# Substitutions in an antibody Fv modelled against a PQQ enzyme-like repeat protein

The target, a PQQ enzyme-like repeat protein from Sulfurisoma sediminicola, or possibly one domain of it: MFMFLLLDTRTGQITQVQWNIETEKRFTEPLNLKPLVADGKPGRFTLYPTQNVYTFILLDQVSGNSWQVQWGKNPLITPIN

The starting Fv: VH: QVQLVQSGAEVKKPGSSVKVSCKASGGSINDLPISWVRQAPGQGLEWMGWIVPMLDEINYAQKFQGRVIITADESSNTAYMELNSLKSEDTAVYYCAKLMMIVEGTAIVIYLAPFDIWGQGTMVTVSS VL: DIVLTQTPLSLPVSLGDQASISCRSSQSLVNILGDNSLHWYLQKPGQSPKLLIYKASNRASGVPDRFSGSGSGTDFTLKISRVEAEDLGVYFCSQLSESDRVTFGAGTKLELK

Predicted complex (target, then binder):
């Protein structure tokens, strides 16, 4: 089982993608449906790991805003500032 | 540090069932991928299946499909393995073990790897 | 199923000897990330297995540097540079496949002559 966290660095949208060689074990789930910004450029958003394997920090390098990102069965993105 | 403590030894009759518990401390069971592995007397290790509670995923070895039920209970912080329709060849020490989760690269990939923490084992004896 | 074949099944040694254990896989163990999904465990008498080496060559926490793992694809080796009494027991290789299946080698018993 492999889990990919795919970040659109323009919009801050994150998708979790589970891969397995067996097709029935694959799935894709967006964590946020809406872009966080309208006119983002490539590289605006960056995802950083934490010591909790289920938790990442999403940073908007233009505004300085950040979000806590949780992946898994109940994924969510919540503002920090 | 995460620790796994298993239930005590059991003696069972053929055709019955056994349910072995694996209590976690130092972490939440919901964060722990738990695998079950058995070892018959004088024999090697045999994988039975795992549960990944954070993903609601359960995966059984083909040999045990239909006879084994693996669960996790957040309220008791405990994983369980139930083996049904017991036979004498099911006599073994049953281990729970935590799978290591590895995070690699800036394009984040998270995956399961080896068993880094093992319970002490539970002897199950099946005899008529 | 991926079959892991360990040799030898029994390895008599004297303390201070170098020891070498082989694990051969029926299929390549290189995963989609390019890592070798081959791991080594030691089970001391009366104890649970303990992780020694993961992804072919990475020592687990607290494992002495006299243990080393090497190999790639289908052929893997665990070496002990100087055997100590605490190293006696059964060594298992293991793999976790990309279809989420786990198999173990039959084990190699490291024992005194």
């Amino acid at each position: 089982m492999f889990m990919f966290l795919l970040l659109d660095t323009r919009t801050g949208q994150i998708t979790q993608v589970q891969w397995n060689i067996e097709t029935e074990k694959r799935f894709t789930e967006p964590l946020n449906l809406k872009p966080l910004v309208a006119d983002g450029k490539p590289g605006r958003f960056t995802l950083y790991p934490t010591q909790n394997v289920y938790t990442f920090i999403l940073l908007d390098q233009v505004s300085g805003n950040s979000w806590q990102v949780q992946w898994g069965k109940n994924p969510l993105i919540t503002p920090i500032n | 540090q995460v620790q796994l403590v298993q239930s005590g030894a059991e003696v069972k009759k053929p055709g019955s069932s056994v349910k072995v518990s694996c209590k976690a401390s130092g972490g939440s069971i919901n964060d722990l991928p738990i695998s079950w592995v058995r070892q018959a007397p004088g024999q090697g290790l045999e994988w039975m299946g795992w549960i990944v509670p954070m993903l609601d995923e359960i995966n059984y070895a083909q040999k045990f499909q239909g006879r084994v039920i693996i669960t996790a209970d957040e309220s008791s912080n405990t994983a369980y393995m139930e083996l049904n329709s017991l036979k004498s060849e099911d006599t073994a020490v049953y281990y729970c073990a935590k799978l290591m989760m590895i995070v690699e690269g800036t394009a984040i990939v998270i995956y399961l790897a080896p068993f880094d923490i093992w319970g002490q084992g539970t002897m199950v004896t099946v005899s008529s | 199923d991926i079959v892991l074949t360990q040799t030898p099944l029994s390895l008599p040694v004297s303390l201070g000897d170098q020891a070498s254990i082989s694990c051969r896989s029926s299929q390549s163990l290189v995963n989609i990330l390019g890592d070798n999904s081959l791991h080594w465990y030691l089970q001391k008498p009366g104890q649970s297995p303990k992780l020694l080496i993961y992804k072919a060559s990475n020592r687990a926490s607290g494992v002495p540097d006299r243990f080393s793992g090497s190999g790639s694809g289908t052929d893997f080796t665990l070496k002990i540079s100087r055997v100590e009494a605490e190293d006696l027991g059964v060594y298992f290789c293991s793999q976790l496949s990309e279809s989420d299946r786990v198999t173990f080698g039959a084990g190699t018993k490291l024992e005194l002559k």

Numbering is sequential along each chain. Binder residues are marked VH or VL, and unmarked residues are the target's. All structures and binding changes were computed, and none was measured.

The site was largely hydrophobic. In the starting model, CDR-H3 ran alongside the target's N-terminal strand, with backbone hydrogen bonds from VH Ile108 to Leu5 and from VH Ile110 to Met3. Its side chains reached Leu47, Val53, Tyr54, Phe56 and Trp71. CDR-H1 touched Tyr54, CDR-H2 lay by Met1, Gln18 and Trp71 through Lys73, and the VL loops covered Phe2, Phe4 and Trp19 through Glu22. Each mutant was made from the working design, the best so far, and compared with it.

## 1. VH L112F and VL I32V

With the starting design as the baseline, VH L112F and VL I32V left predicted affinity about level. VH Phe112 in CDR-H3 met Met1 as the leucine had. VL Val32 in CDR-L1, a methyl group shorter, kept Phe2 and Trp19 but no longer reached Phe4. Both positions stayed hydrophobic, which may explain the tolerance. Neither substitution was kept.

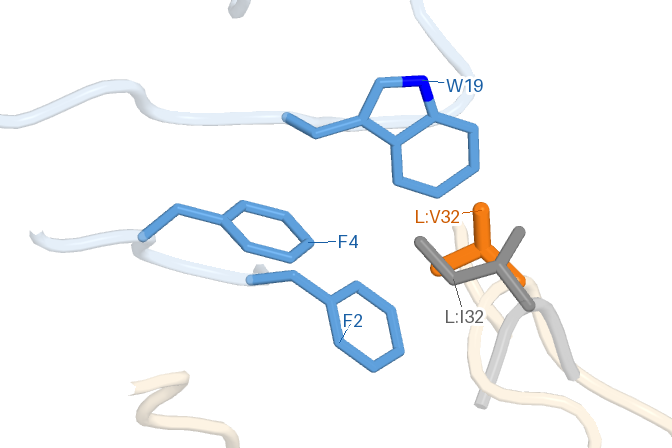
VL I32V beside Phe2, Phe4 and Trp19, with the old side chain gray, the new one orange and target residues blue. Here and below, any dashes link polar atoms that lie close in one sampled model; the description keeps to bonds found in a majority of the models.

## 2. VH P53Q and VH I110E

The VH P53Q, VH I110E mutant was predicted to bind less strongly and was dropped. VH Ile110 had nestled among Met3, Leu5, Phe56 and Trp71, whereas the glutamate touched only Phe2. The strand pairing slipped by one residue, with VH Ala107 and VH Val109 taking over the backbone bonds. A carboxylate is costly to bury and seems the likelier cause, although VH Gln53 in CDR-H2 also made a new backbone hydrogen bond to Lys73.

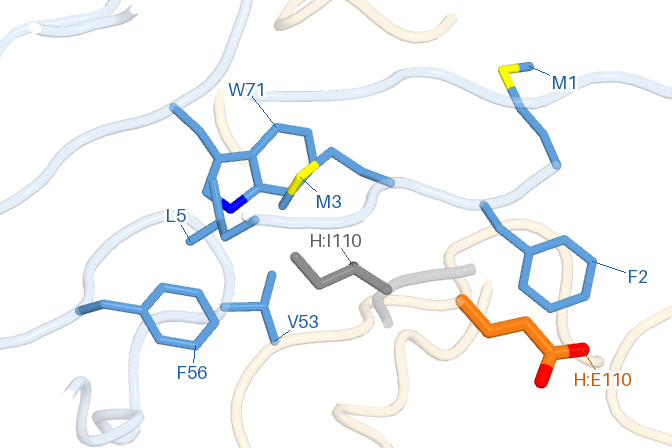
VH I110E with Met3, Leu5, Phe56, Trp71 and neighbouring target residues.

## 3. VH L55K and VH V109L

VH L55K with VH V109L undermined the predicted interaction, and the pair was discarded. VH Leu55 in CDR-H2 had rested against Met1, Met3, Trp71 and Gly72, and VH Val109 against Phe2 and Phe4. The mutant could not be placed reliably, so its contacts are unknown. A charge in that nonpolar patch is a plausible, untested explanation.

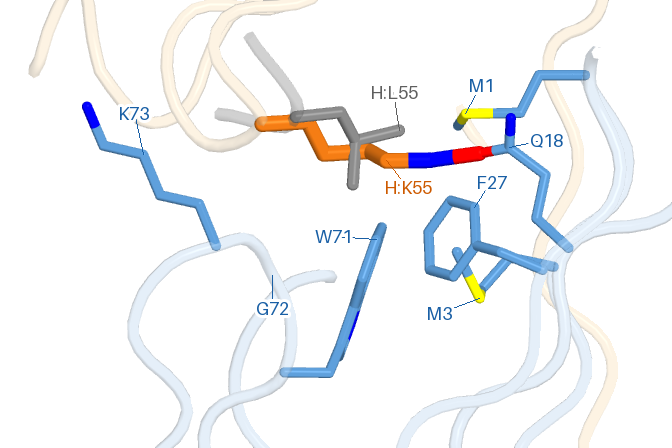
VH L55K with Met1, Met3, Trp71, Gly72 and nearby target residues.

## 4. VL E98D

In terms of predicted binding, VL E98D left the Fv on par with the working design, and it was not adopted here. The shorter acid in CDR-L3 still touched Phe2 and Trp19 but lost Ile21, backbone hydrogen bond included. VL Ile32 also lost Phe4, and VL Ser99 lost Glu22. These contacts apparently counted for little in this background.

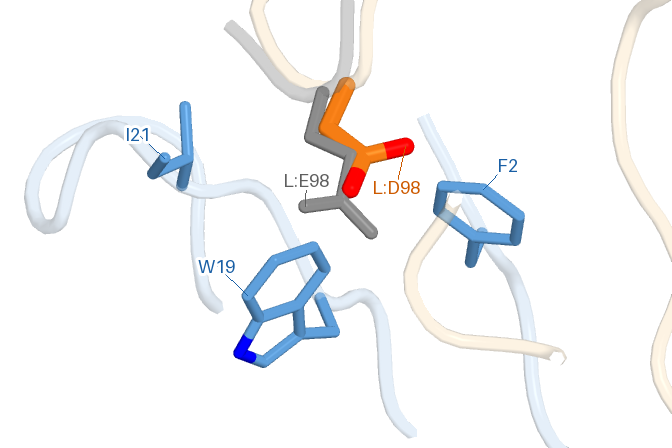
VL E98D beside Phe2, Trp19 and Ile21.

## 5. VH E57N and VL D35N

Applied to the working design, VH E57N and VL D35N favored binding in the model, and both were carried forward. In CDR-H2, VH Glu57 had hydrogen-bonded to Gln18, while the asparagine leaned on Met1. VL position 35 in CDR-L1 had no lasting contact in either form. Shedding negative charge near a hydrophobic surface may have helped, but the two contributions cannot be separated.

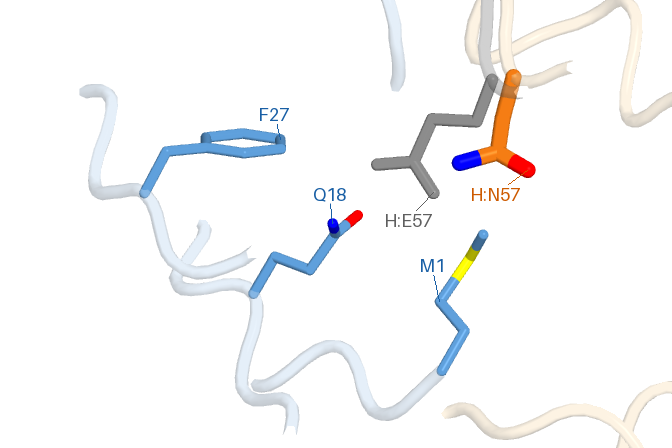
VH E57N near Met1, Gln18 and Phe27.

## 6. VH D31L and VL E98D

The Fv was modified by VH D31L and VL E98D, and its predicted affinity rose. Both joined the working design. In CDR-H1, VH Leu31 replaced a carboxylate against the Tyr54 ring with a more compatible aliphatic group. VL Asp98 this time held Phe2, Trp19 and Ile21, lacking only the glutamate's backbone bond to Asn20. Since VL E98D alone had been neutral, the leucine probably mattered more, though the background had changed.

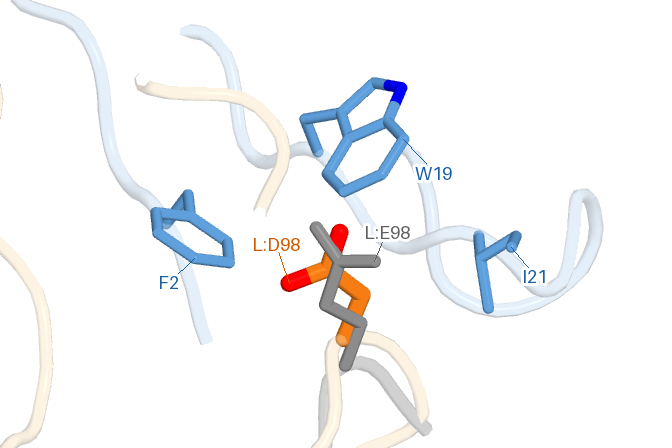
VL E98D with Phe2, Trp19 and Ile21.

## 7. VH L55H and VL N31I

Against the working design, VH L55H and VL N31I lowered predicted affinity and were left behind. VH His55 gained Met3 and a hydrogen bond to Tyr54 while losing Gly72. VL Ile31 in CDR-L1 touched Phe2 as the asparagine had. However, VH Met101 lost Trp71, VH Ile110 lost Phe56 and VH Asp56 no longer lay against Lys73. The rigid, polar ring may have been accommodated at its neighbours' expense.

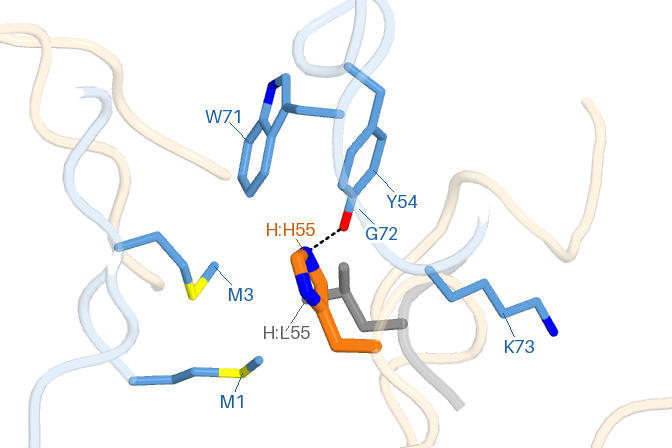
VH L55H among Met1, Met3, Tyr54, Trp71, Gly72 and Lys73.

## 8. VH N57W and VL N31K

The VH N57W, VL N31K mutant was expected to bind far less strongly and was rejected. VH Trp57 pressed on Met1, which the asparagine had only grazed, and VL Lys31 stayed by Phe2. Meanwhile VH Leu112 lost Met1, VL Leu33 lost Phe4 and VL Asp98 lost Phe2. Either the bulky indole or the charge beside Phe2 could have unsettled the hold on the N-terminal strand.

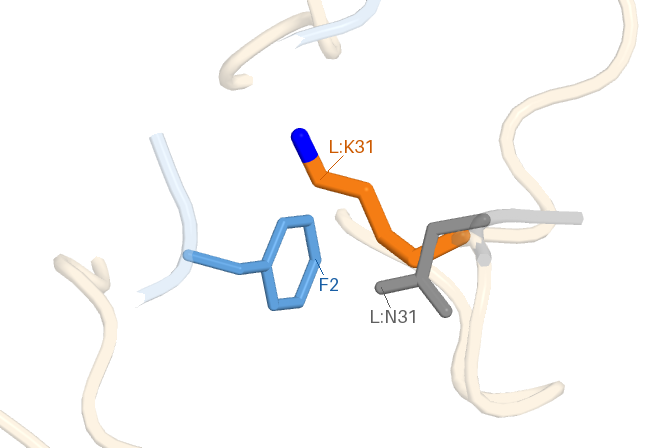
VL N31K next to Phe2.

## 9. VH L55A and VL S99G

With VH L55A and VL S99G, the modelled interaction was reinforced, and the pair entered the working design. VH Ala55 kept Met1 but gave up Tyr54, Trp71 and Gly72, and the salt bridge from VH Asp56 to Lys73 disappeared. In CDR-L3, VL Gly99 traded the serine's contact with Glu22 for a backbone hydrogen bond to Lys25, which VL Arg101 now approached despite their like charges. The contacts hardly explain a gain, though smaller residues may have let the loops settle more comfortably.

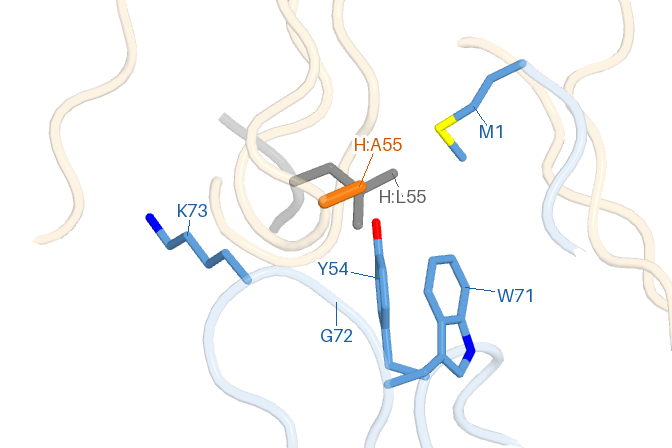
VH L55A with Met1, Tyr54, Trp71, Gly72 and Lys73.

## 10. VH D56M and VL N31V

VH D56M and VL N31V made the Fv a much poorer predicted binder than the working design, which stood. VH Met56 reached Phe27 as well as Lys73 but offered the lysine no opposite charge. VL Val31 lost steady contact with Phe2, VL Leu33 lost Phe4, and VL Asp98 lost its backbone bond to Ile21. New backbone bonds from VH Leu31 to Tyr54 and VH Ala55 to Gln18 evidently did not compensate.

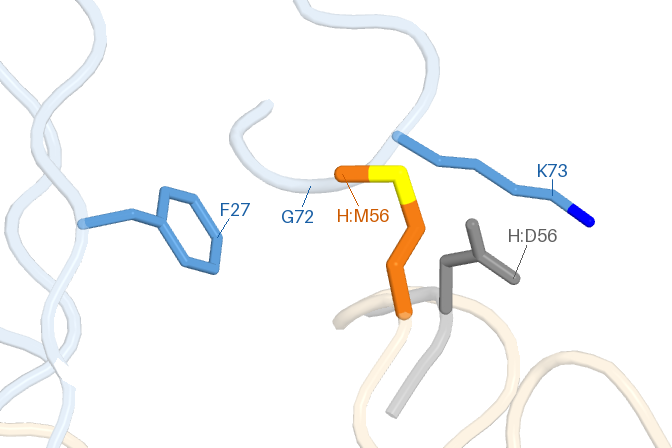
VH D56M near Phe27, Gly72 and Lys73.

## 11. VH V52W and VH M101L

Introduced into the working design, VH V52W and VH M101L disfavored binding in the model and were not retained. In CDR-H2, VH Trp52 extended beyond the valine's Met1 contact to Trp71 and Tyr54, hydrogen-bonding to the latter. In CDR-H3, VH Leu101 kept Val53 and Tyr54 but lost Trp71, and VH Ala55 came away from Met1. The indole may have crowded a space that flexible methionine filled better.

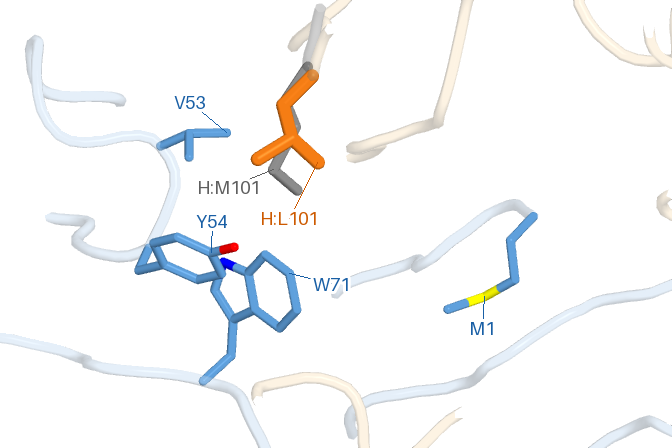
VH M101L with Met1, Val53, Tyr54 and Trp71.

## 12. VH P114A

The single change VH P114A brought a rise in computed affinity and was kept. Neither residue, late in CDR-H3, made steady contact with the target, so the interface offers no explanation. Removing proline's backbone restraint may have helped the loop take up its bound shape.

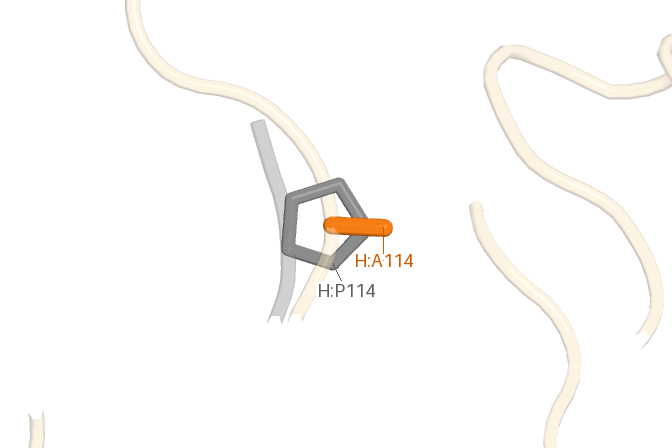
VH P114A, with no target residue near enough to draw.

## 13. VH L99F

Relative to the working design, VH L99F held predicted affinity at baseline and was not taken up. Neither leucine nor phenylalanine at the base of CDR-H3 engaged the target, and the larger ring was apparently tolerated.

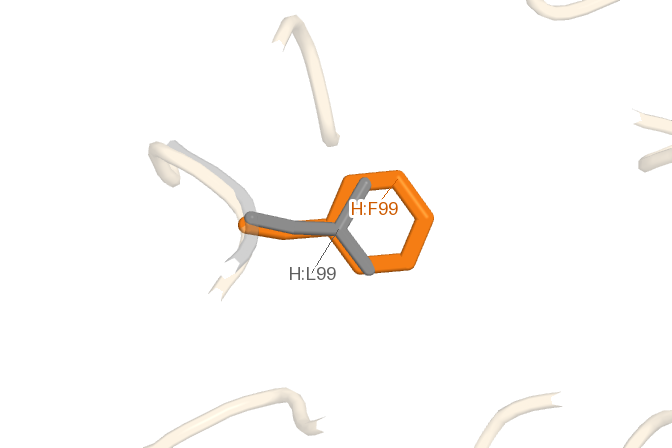
VH L99F, with no target residue within drawing range.

## 14. VH I102L and VH A107G

The VH I102L, VH A107G mutant was predicted to bind about as strongly as the working design, which was unchanged. Both CDR-H3 positions lacked persistent target contacts before and after. The hydrogen bond from VL Gly99 to Lys25 vanished at no evident cost, suggesting it was dispensable.

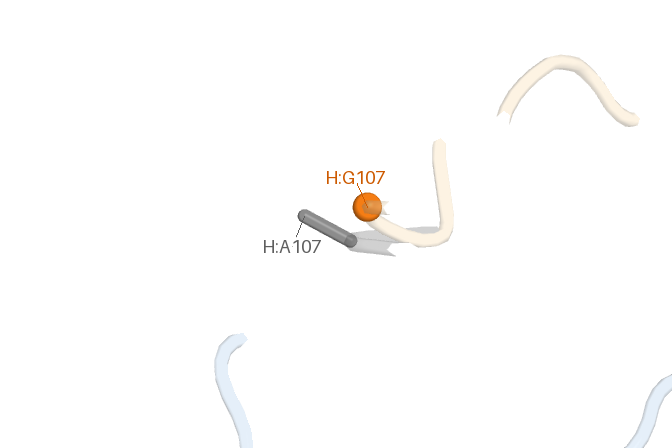
VH A107G, with no target residue close enough to show.

## 15. VL N31D and VL I32L

VL N31D together with VL I32L weakened the predicted interaction, and neither was kept. VL Leu32 added Phe4 to the isoleucine's Phe2 and Trp19, but VL Leu33 lost Phe4 in turn. VL Asp31 stayed against Phe2, where a charge is probably unwelcome. Every mutant replacing VL Asn31 had now fared worse, whatever the chemistry, though each carried a second substitution.

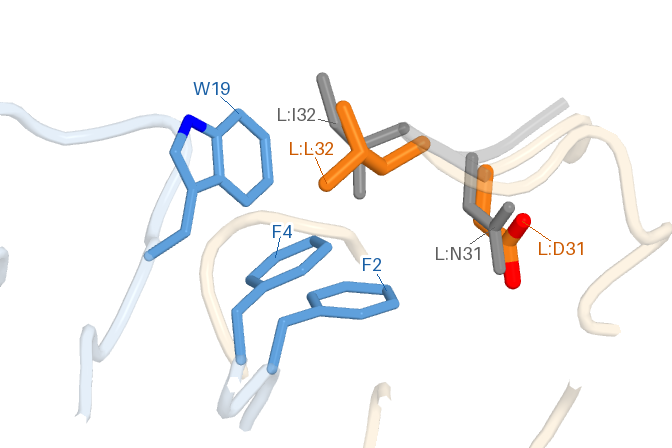
VL I32L and VL N31D beside Phe2, Phe4 and Trp19.

## 16. VL D98L

As a binder, the VL D98L mutant was expected to be inferior to the working design, so the aspartate stayed. The leucine touched only Ile21, losing Phe2, Trp19 and the backbone hydrogen bond. VH Leu112 and VL Asp100 lost their bonds to the Met1 backbone, which VL Gly99 picked up, and VL Asp100 approached the like-charged Glu22. Since both acids had served at this position, its polarity may help hold CDR-L3 in shape.

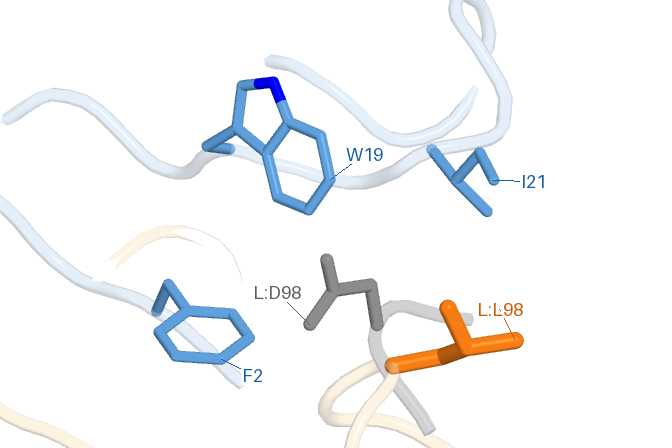
VL D98L with Phe2, Trp19 and Ile21.

## 17. VH I110L and VL D100W

Added to the working design, VH I110L and VL D100W strongly disfavored predicted binding and were dropped. VH Leu110 preserved the isoleucine's contacts and added Val53. VL Trp100 in CDR-L3 spread over Met1, Gln18, Asn20 and Lys25 and bonded to the Trp19 backbone, but forfeited the aspartate's hydrogen bonds to Asn20 and the Met1 backbone. That loss seems the likelier cause, although the leucine was never tested alone.

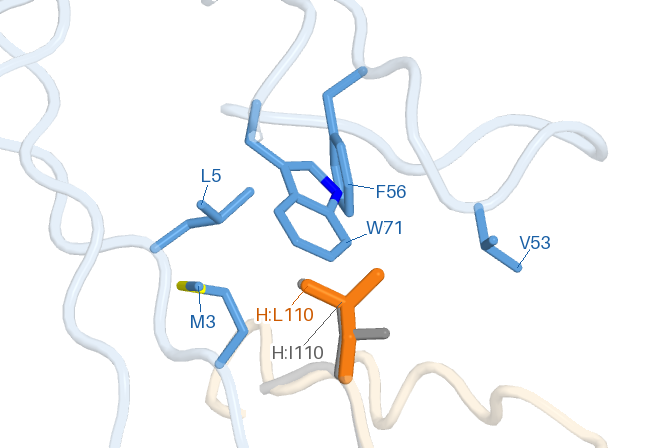
VH I110L among Met3, Leu5, Val53, Phe56 and Trp71.

## 18. VH T106P

When VH T106P was introduced, predicted affinity rose, and the proline was kept. Neither residue had a steady target contact, and VH Ile110 actually lost its side-chain contact with Met3. Proline may have stiffened the CDR-H3 turn leading into the paired strand, but the contacts do not establish this.

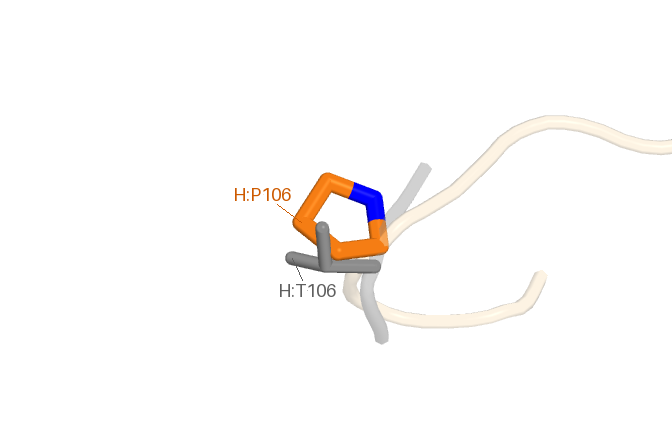
VH T106P, with no target residue near enough to appear.

## The resulting design and what the target favors

Mutant 18 was the best overall: VH: QVQLVQSGAEVKKPGSSVKVSCKASGGSINLLPISWVRQAPGQGLEWMGWIVPMADNINYAQKFQGRVIITADESSNTAYMELNSLKSEDTAVYYCAKLMMIVEGPAIVIYLAAFDIWGQGTMVTVSS VL: DIVLTQTPLSLPVSLGDQASISCRSSQSLVNILGNNSLHWYLQKPGQSPKLLIYKASNRASGVPDRFSGSGSGTDFTLKISRVEAEDLGVYFCSQLSDGDRVTFGAGTKLELK

It carried VH D31L, L55A, E57N, T106P and P114A, and VL D35N, E98D and S99G. It was predicted to bind far better than the start, with a confidently modelled interface.

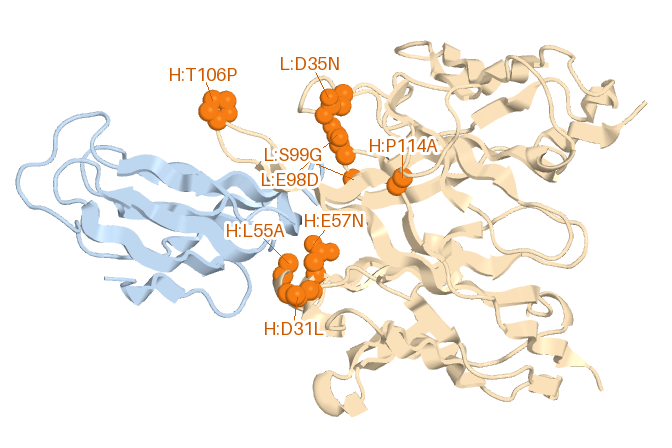
The final complex, target pale blue and binder pale orange, with side chains that differ from the start as orange spheres.

The predictions favored a CDR-H3 strand whose backbone paired with Leu5, Met3 and Met1 through VH Ile108, VH Ile110 and VH Leu112. Hydrophobic side chains at VH 101, 103, 108 and 110 covered the patch of Leu5, Leu47, Val53, Tyr54, Phe56 and Trp71, with VH Leu31 against Tyr54. VH Val109, VH Tyr111, VL Ile32 and VL Leu33 enclosed Phe2 and Phe4.

At the rim, the models favored compact residues: alanine at VH 55, asparagine at VH 57 and VL 31, aspartate at VH 56 and VL 100, an acid at VL 98 and glycine at VL 99. Most of these preferences came from paired substitutions and remain tentative. Alanine at VH 114 and proline at VH 106 each helped alone, presumably through loop shape.

The predictions argued against charges in the hydrophobic patch or at VL 31, tryptophan at VH 52, VH 57 or VL 100, and greasy replacements for the CDR-L3 acids. Extra contacts at a substituted residue often came with losses among its neighbours and a weaker predicted complex.